Biochemist: The target is a HigA family addiction module antidote protein from Oceanospirillaceae, or possibly one domain of it: MKSSLHLRKPEHPGRFLDRCYLKAMNINQSDLARELGISRRRINEIVNGQRAITADTALKLSYFFGTHPMIWLEKQQLWELYCVTRHRLR

The starting binder is an antibody Fv, numbered sequentially along each chain: VH: QVQLVQSGAEVKKPGSSVKVSCKASGGTVNDNMASWVRQAPGQGLEYLGWILIRLGKAKYNEKFKGRVTITADKSTSTAYMELSSLRSEDTAVYYCARESYGLDFDGIGLAYWGQGTMVTVSS VL: DVVMTQSPLSLPVTLGQPASISCRSSQSYQDSSPYYSLYWFQQRPGQSPRRLIYKASSRDSGVPDRFSGSGSGTDFTLKISRVEAEDVGVYYCMQSLEIPPTFGQGTKLEIK

Structure prediction before any mutation:
Amino acid sequence: MKSSLHLRKPEHPGRFLDRCYLKAMNINQSDLARELGISRRRINEIVNGQRAITADTALKLSYFFGTHPMIWLEKQQLWELYCVTRHRLR
Amino acid sequence: QVQLVQSGAEVKKPGSSVKVSCKASGGTVNDNMASWVRQAPGQGLEYLGWILIRLGKAKYNEKFKGRVTITADKSTSTAYMELSSLRSEDTAVYYCARESYGLDFDGIGLAYWGQGTMVTVSS
Amino acid sequence: DVVMTQSPLSLPVTLGQPASISCRSSQSYQDSSPYYSLYWFQQRPGQSPRRLIYKASSRDSGVPDRFSGSGSGTDFTLKISRVEAEDVGVYYCMQSLEIPPTFGQGTKLEIK
């Protein structure tokens, strides 16, 4: 497609979670995992951009941090579009 | 129906501190978040900070750095705001605000408000 | 901090006429996101603020349909299609895109 459709590299939603919430509020991954009922390994993978944020996780993050659940899912979708687009350009 | 009931008005001297409480009852309120906002007479709204109740972690507007402490007691569904080293400029109505649960929840949007607590700082 | 700038700051309106209040953000909201953290509040004389609009354009339960919100990017608008006497008060926009949330200066709506 044309030039204005060139995607910038978006921030993975897990990196956004780490930057804007965990680091900003000095929350460690273990405490978050416990409060969400999700394994620490799964939280670590999300934060490192290695695991997708599912609808279930988005809802848990939403209620815990006061975000709209679609903010997580939209960021996840943008990340996935970027990955597919970049793969096709290679 | 959600009700946020705040503690009564206070008159304080400069240099002292004040602690305002806010108890949530009724309806479905988000049990992990509470916010505090103030309004000086004839002035606009000013956000003070918020708390993640389950972890006891608060974040403050840097304008109030070091003077505001926000705490909460989950067992009584009560949030607290303490402002220290009071100045005459701190004379204001202090509001608590809370969030909803459910499909209309959209984050920190201050869905429910308390009745306000007038704090007067005078010499 | 994100600065929210309202205009006008004083808005005298004739009963039954429309009113429009602008709010400009110092940071742009992402245009591709349907989930703007932009809110409108009404504060009637002597009362606590009441949220009218969330997500820039969604009305809260119980808010009359004469109130509408719109906008994107940096520019947002609250409109009242037909002002009634009960609409007297101060209106605030608020961003919650970044922490801490910040409010506009307020717009005082009066009946002239």

Where does it sit?

Structural biologist: On a largely helical surface. I'll label binder residues heavy or light and leave target residues unprefixed. CDR-H2 covers a hydrophobic patch of M25, I27, F64 and F65. CDR-H1 and CDR-H3 gather around Y63 to G66, where a helix ends, and the light chain reaches Y21, H68, M70 and E74. Every structure and outcome here is computed, not measured.

Biochemist: What happens with heavy G102E and heavy F105P together?

Structural biologist: Both are in CDR-H3, where heavy G102 has no steady target contact and heavy F105 rests against S62, Y63 and G66. Predicted affinity falls sharply below the baseline, our best design so far, and no reliable pose emerges. Proline removes an aromatic ring and restricts the backbone, while glutamate adds charge where glycine allowed flexibility. Either could be responsible.

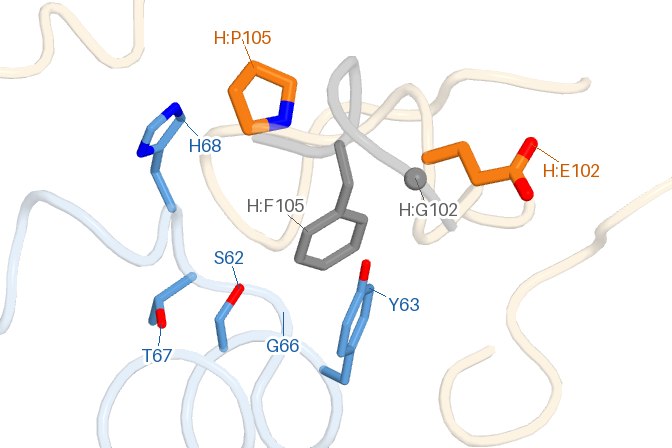
Heavy G102E and F105P laid onto the earlier pose, with old side chains gray, new ones orange and target S62, Y63, G66, T67 and H68 blue. The close-ups each come from a single predicted structure, whose polar contacts are dashed; the text counts only contacts that most of the models share.

Biochemist: What about heavy M33N, in CDR-H1?

Structural biologist: The methionine lies against F65 and G66. Predicted affinity is about the same, so the baseline stays. Asparagine finds no steady partner, but light L97 picks up I71, so the lost and gained packing may offset each other.

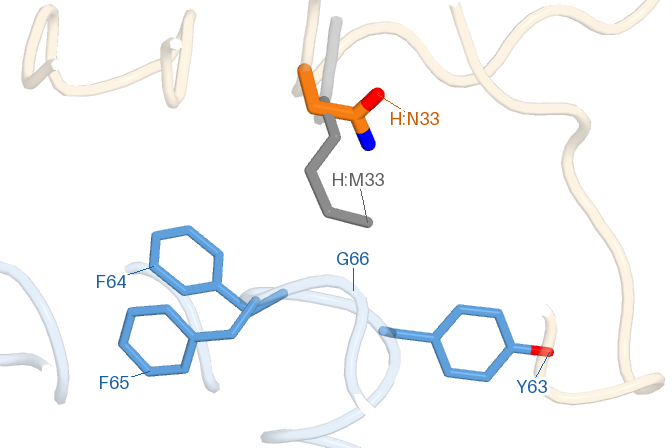
Heavy M33N with target Y63, F64, F65 and G66.

Biochemist: And next door, heavy N32V?

Structural biologist: That asparagine touches F64 and hydrogen-bonds to its backbone. The variant underperforms in silico. Its placement is uncertain, but valine's side chain cannot form a hydrogen bond, which plausibly costs the loop an anchor.

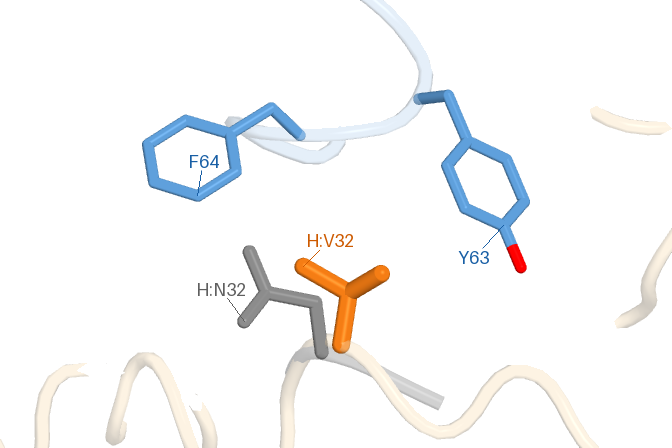
Heavy N32V with target Y63 and F64.

Biochemist: How does heavy D106L fare?

Structural biologist: This CDR-H3 aspartate only grazes G66, T67 and H68. The variant comes out level in the prediction and isn't kept. Leucine settles against H68, while the backbone hydrogen bond between heavy I108 and G66 disappears. That looks like an even trade.

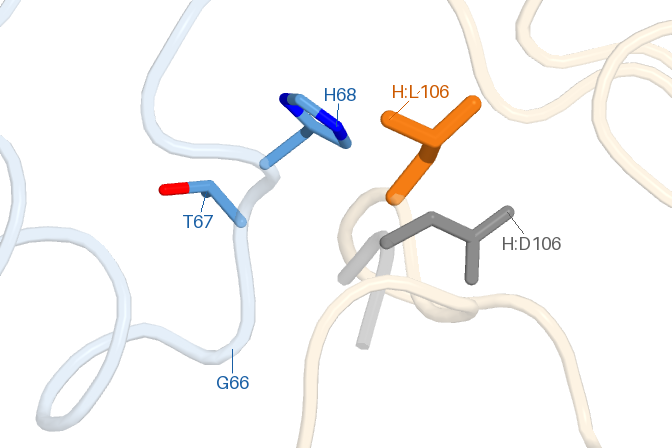
Heavy D106L with target G66, T67 and H68.

Biochemist: What does light S33R do in CDR-L1?

Structural biologist: The serine hydrogen-bonds to E74. Predicted affinity is essentially unchanged, and so the serine stays. You might expect arginine to pair with that glutamate, but it makes no lasting target contact. A salt bridge appears elsewhere, between heavy R54 and E35, and may compensate.

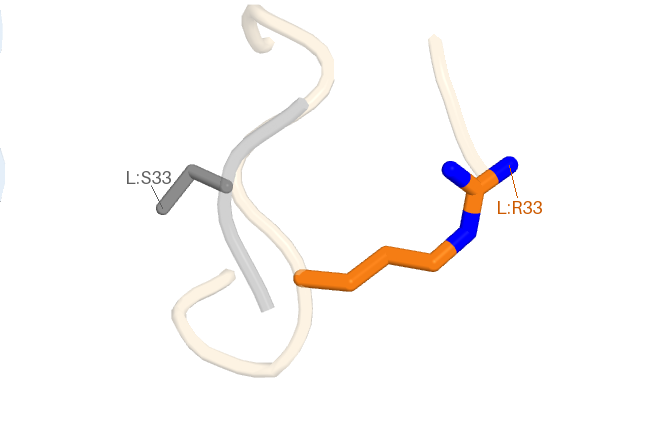
Light S33R with the old binder laid onto the new pose and no target residue close enough to draw.

Biochemist: Back in CDR-H3, what about heavy G107E?

Structural biologist: The glycine forms a backbone-to-backbone hydrogen bond with G66. With glutamate, predicted affinity is lower. There is no trustworthy pose to inspect, but such a close approach between main chains probably leaves little room for a charged side chain.

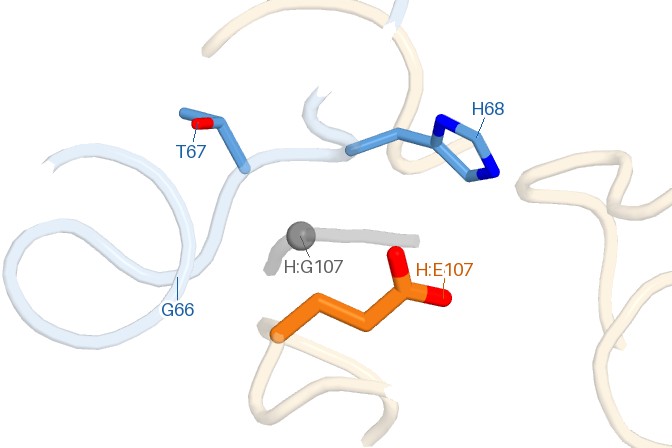
Heavy G107E with target G66, T67 and H68.

Biochemist: And heavy N32M?

Structural biologist: This again replaces the asparagine bonded to the F64 backbone. It comes out far behind in the prediction, without a dependable pose. Branched valine and flexible methionine both lose ground here, which suggests that the position needs its small polar amide more than hydrophobic bulk.

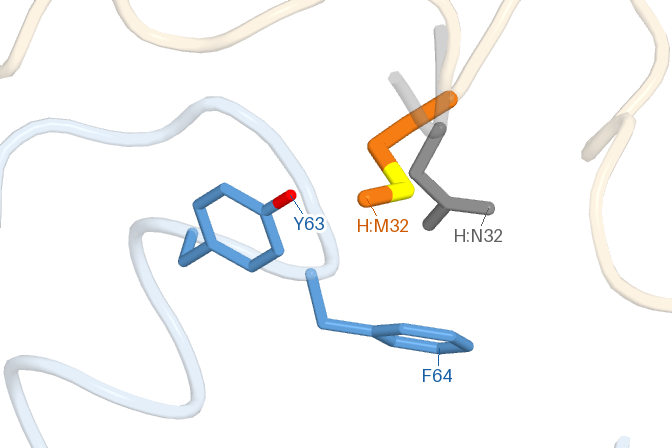
Heavy N32M with target Y63 and F64.

Biochemist: What about pairing heavy K57L with light Y35L?

Structural biologist: Heavy K57, in CDR-H2, hydrogen-bonds to the N26 backbone and leans on I27. Light Y35, in CDR-L1, sits against H68 and M70. Predicted affinity falls, and the binder cannot be placed with confidence. Leucine supplies neither lysine's hydrogen-bond donor nor tyrosine's broad ring, but the two effects can't be separated.

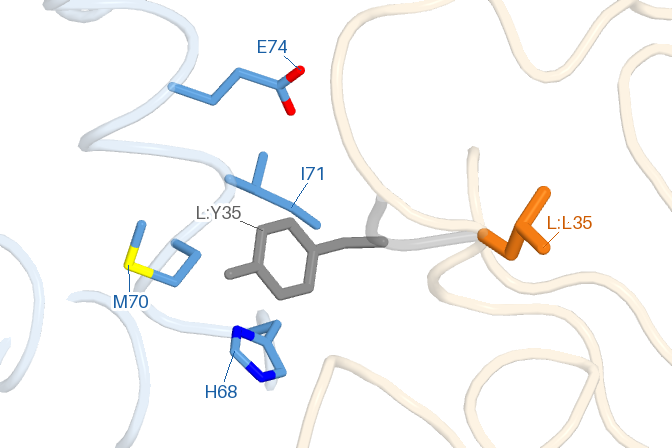
Light Y35L laid onto the earlier pose, with target H68, M70, I71 and E74.

Biochemist: How does heavy L55I compare?

Structural biologist: This CDR-H2 leucine contacts I27, D31, E35 and F64. Its isomer comes out behind in the prediction. Isoleucine keeps the other partners but loses D31. Branching nearer the backbone probably fits this surface less well, despite similar hydrophobicity.

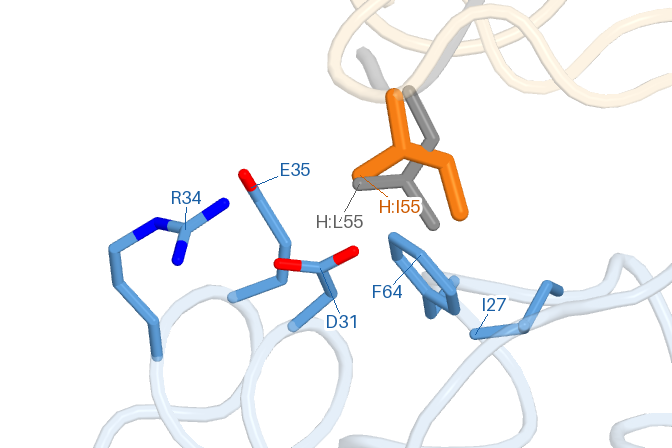
Heavy L55I with target I27, D31, R34, E35 and F64.

Biochemist: What happens with light I99P, in CDR-L3?

Structural biologist: The isoleucine rests on Y21. Predicted affinity rises, and this variant becomes the baseline. Proline sits against neighbouring C20 instead. Its compact ring may suit that helix surface while stiffening the loop, although the contact swap alone doesn't explain the gain.

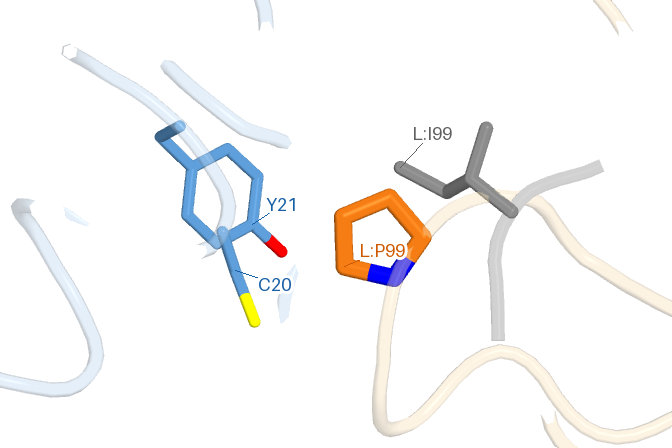
Light I99P with target C20 and Y21.

Biochemist: On that baseline, what does light Q30L do?

Structural biologist: This CDR-L1 glutamine has no steady partner on the target. Predicted affinity holds about level, and the mutation isn't carried forward. Leucine finds no partner either, so its extra hydrophobicity presumably goes unused.

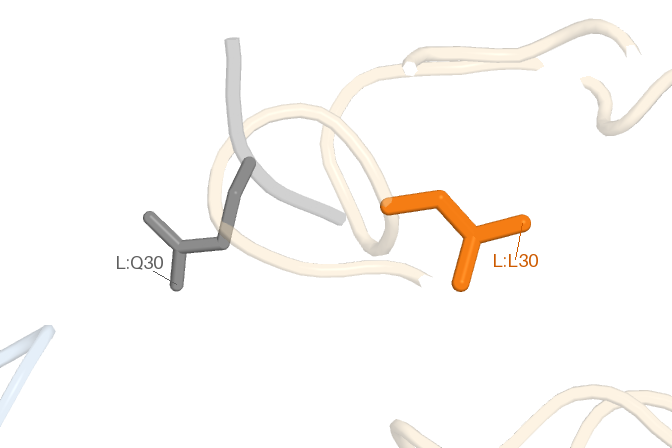
Light Q30L with the old binder laid onto the new pose and no target residue close enough to draw.

Biochemist: And heavy L52M?

Structural biologist: The leucine reaches from CDR-H2 to M25 and F65. This variant underperforms the baseline in silico. Methionine keeps M25 but exchanges F65 for I27. The shorter, branched leucine may fill the space beside the aromatic ring better, with less flexibility to give up.

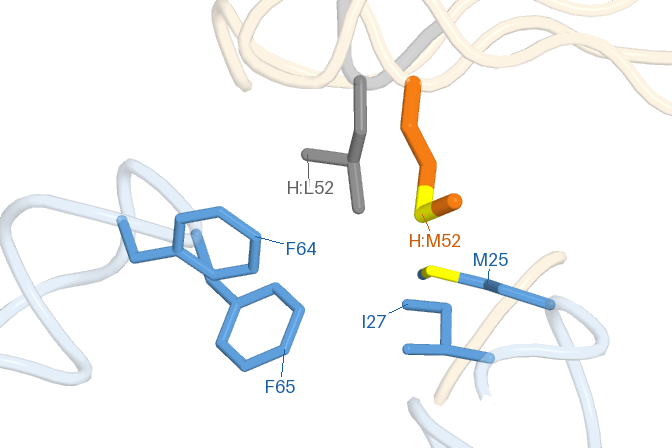
Heavy L52M with target M25, I27, F64 and F65.

Biochemist: How about light S37R?

Structural biologist: That CDR-L1 serine makes no consistent target contact. Predicted affinity is lower with arginine. It touches C20 and hydrogen-bonds to its backbone, but the binder adopts a different pose. Accommodating the long side chain may cost more than the new bond returns.

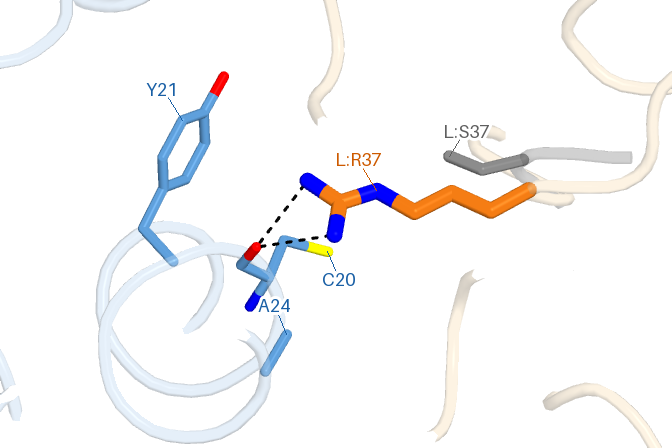
Light S37R with the old binder laid onto the new pose, beside target C20, Y21 and A24.

Biochemist: What does heavy M33N do on the current baseline?

Structural biologist: Here the methionine only brushes F65 and G66. Predicted affinity rises sharply, making this the new baseline. Asparagine lightly skirts Y63 through G66, while heavy L52 gains packing against F64 and heavy I108 against T67. The smaller residue may let neighbouring loops settle closer. The same mutation is neutral without light I99P, perhaps because methionine still has useful packing to lose in that setting.

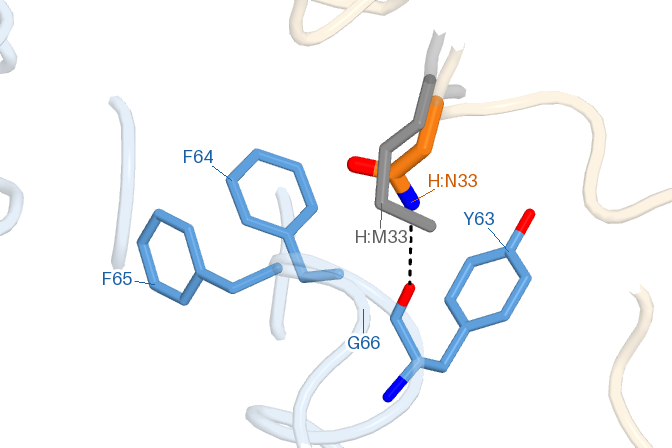
Heavy M33N with target Y63, F64, F65 and G66.

Biochemist: And heavy W50F together with light L38F?

Structural biologist: Heavy W50, in CDR-H2, now contacts Y21, M25 and F65, while light L38, in CDR-L1, has no steady target contact. The pair comes out ahead in the prediction, and both are kept. Heavy F50 retains only M25, and light F38 still has no stable target partner. Elsewhere, heavy N32 gains Y63, light Q30 hydrogen-bonds to the R8 backbone, and the backbone of light S32 bonds to E74, though heavy K59 loses A24. The benefit may come from loops readjusting, and neither mutation can take the credit alone.

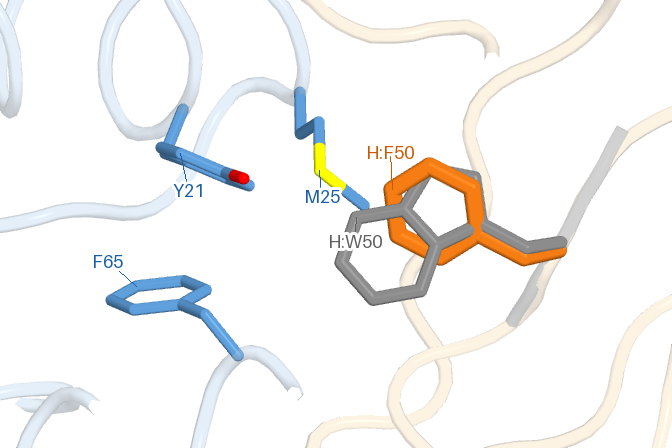
Heavy W50F with target Y21, M25 and F65.

Biochemist: Which design is best overall?

Structural biologist: That one, carrying heavy M33N and W50F with light L38F and I99P. Its predicted affinity is far higher than the starting design's, and its interface is modelled with confidence. Its sequence is: VH: QVQLVQSGAEVKKPGSSVKVSCKASGGTVNDNNASWVRQAPGQGLEYLGFILIRLGKAKYNEKFKGRVTITADKSTSTAYMELSSLRSEDTAVYYCARESYGLDFDGIGLAYWGQGTMVTVSS VL: DVVMTQSPLSLPVTLGQPASISCRSSQSYQDSSPYYSFYWFQQRPGQSPRRLIYKASSRDSGVPDRFSGSGSGTDFTLKISRVEAEDVGVYYCMQSLEPPPTFGQGTKLEIK

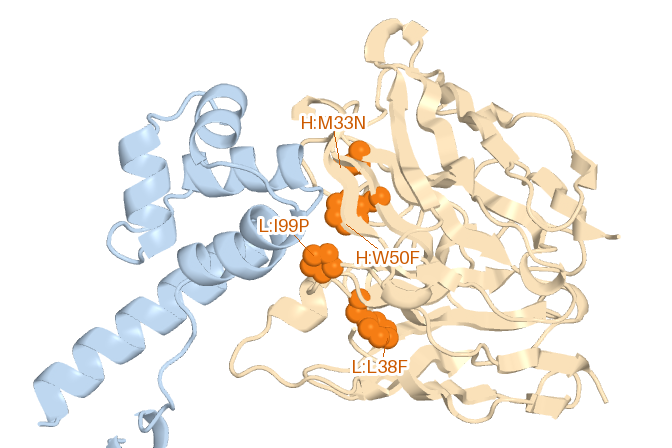
The whole final complex, with the target pale blue, the binder pale orange and side chains that differ from the start as orange spheres.

Biochemist: So what does this target want from a binder?

Structural biologist: The predictions favor carefully shaped hydrophobic side chains over M25, I27, F64 and F65. Leucine is preferred to methionine at heavy 52 and to isoleucine at heavy 55, with heavy F50 alongside. Polar contacts border that patch: heavy N32 bonds to the F64 backbone, heavy K57 bonds to the N26 backbone, and heavy R54 pairs with E35. Heavy N30, D31 and Y101 engage Y63.

Near the G66 loop, they favor glycine at heavy 107 and, once light P99 is present, asparagine at heavy 33. Heavy I108 meets T67, and the aromatic heavy F105 ends up against L59, H68 and P69, though no variant isolates its contribution.

On the light chain, the favored design puts compact light P99 against C20 and Y21, hydrophobic light L97 against F16 and I71, and aromatic light Y36 across H68, M70, I71 and E74. Acidic light D31 and E98 form salt bridges with K75 and R19, respectively.

The predictions argue against hydrophobic replacements for heavy N32, glutamate at heavy 107 and arginine at light 37. They also disfavor heavy G102E with F105P, and heavy K57L with light Y35L, at least as pairs. Above all, they seem to reward the fit of the whole interface, since a new contact at the mutated residue can be cancelled by changes elsewhere.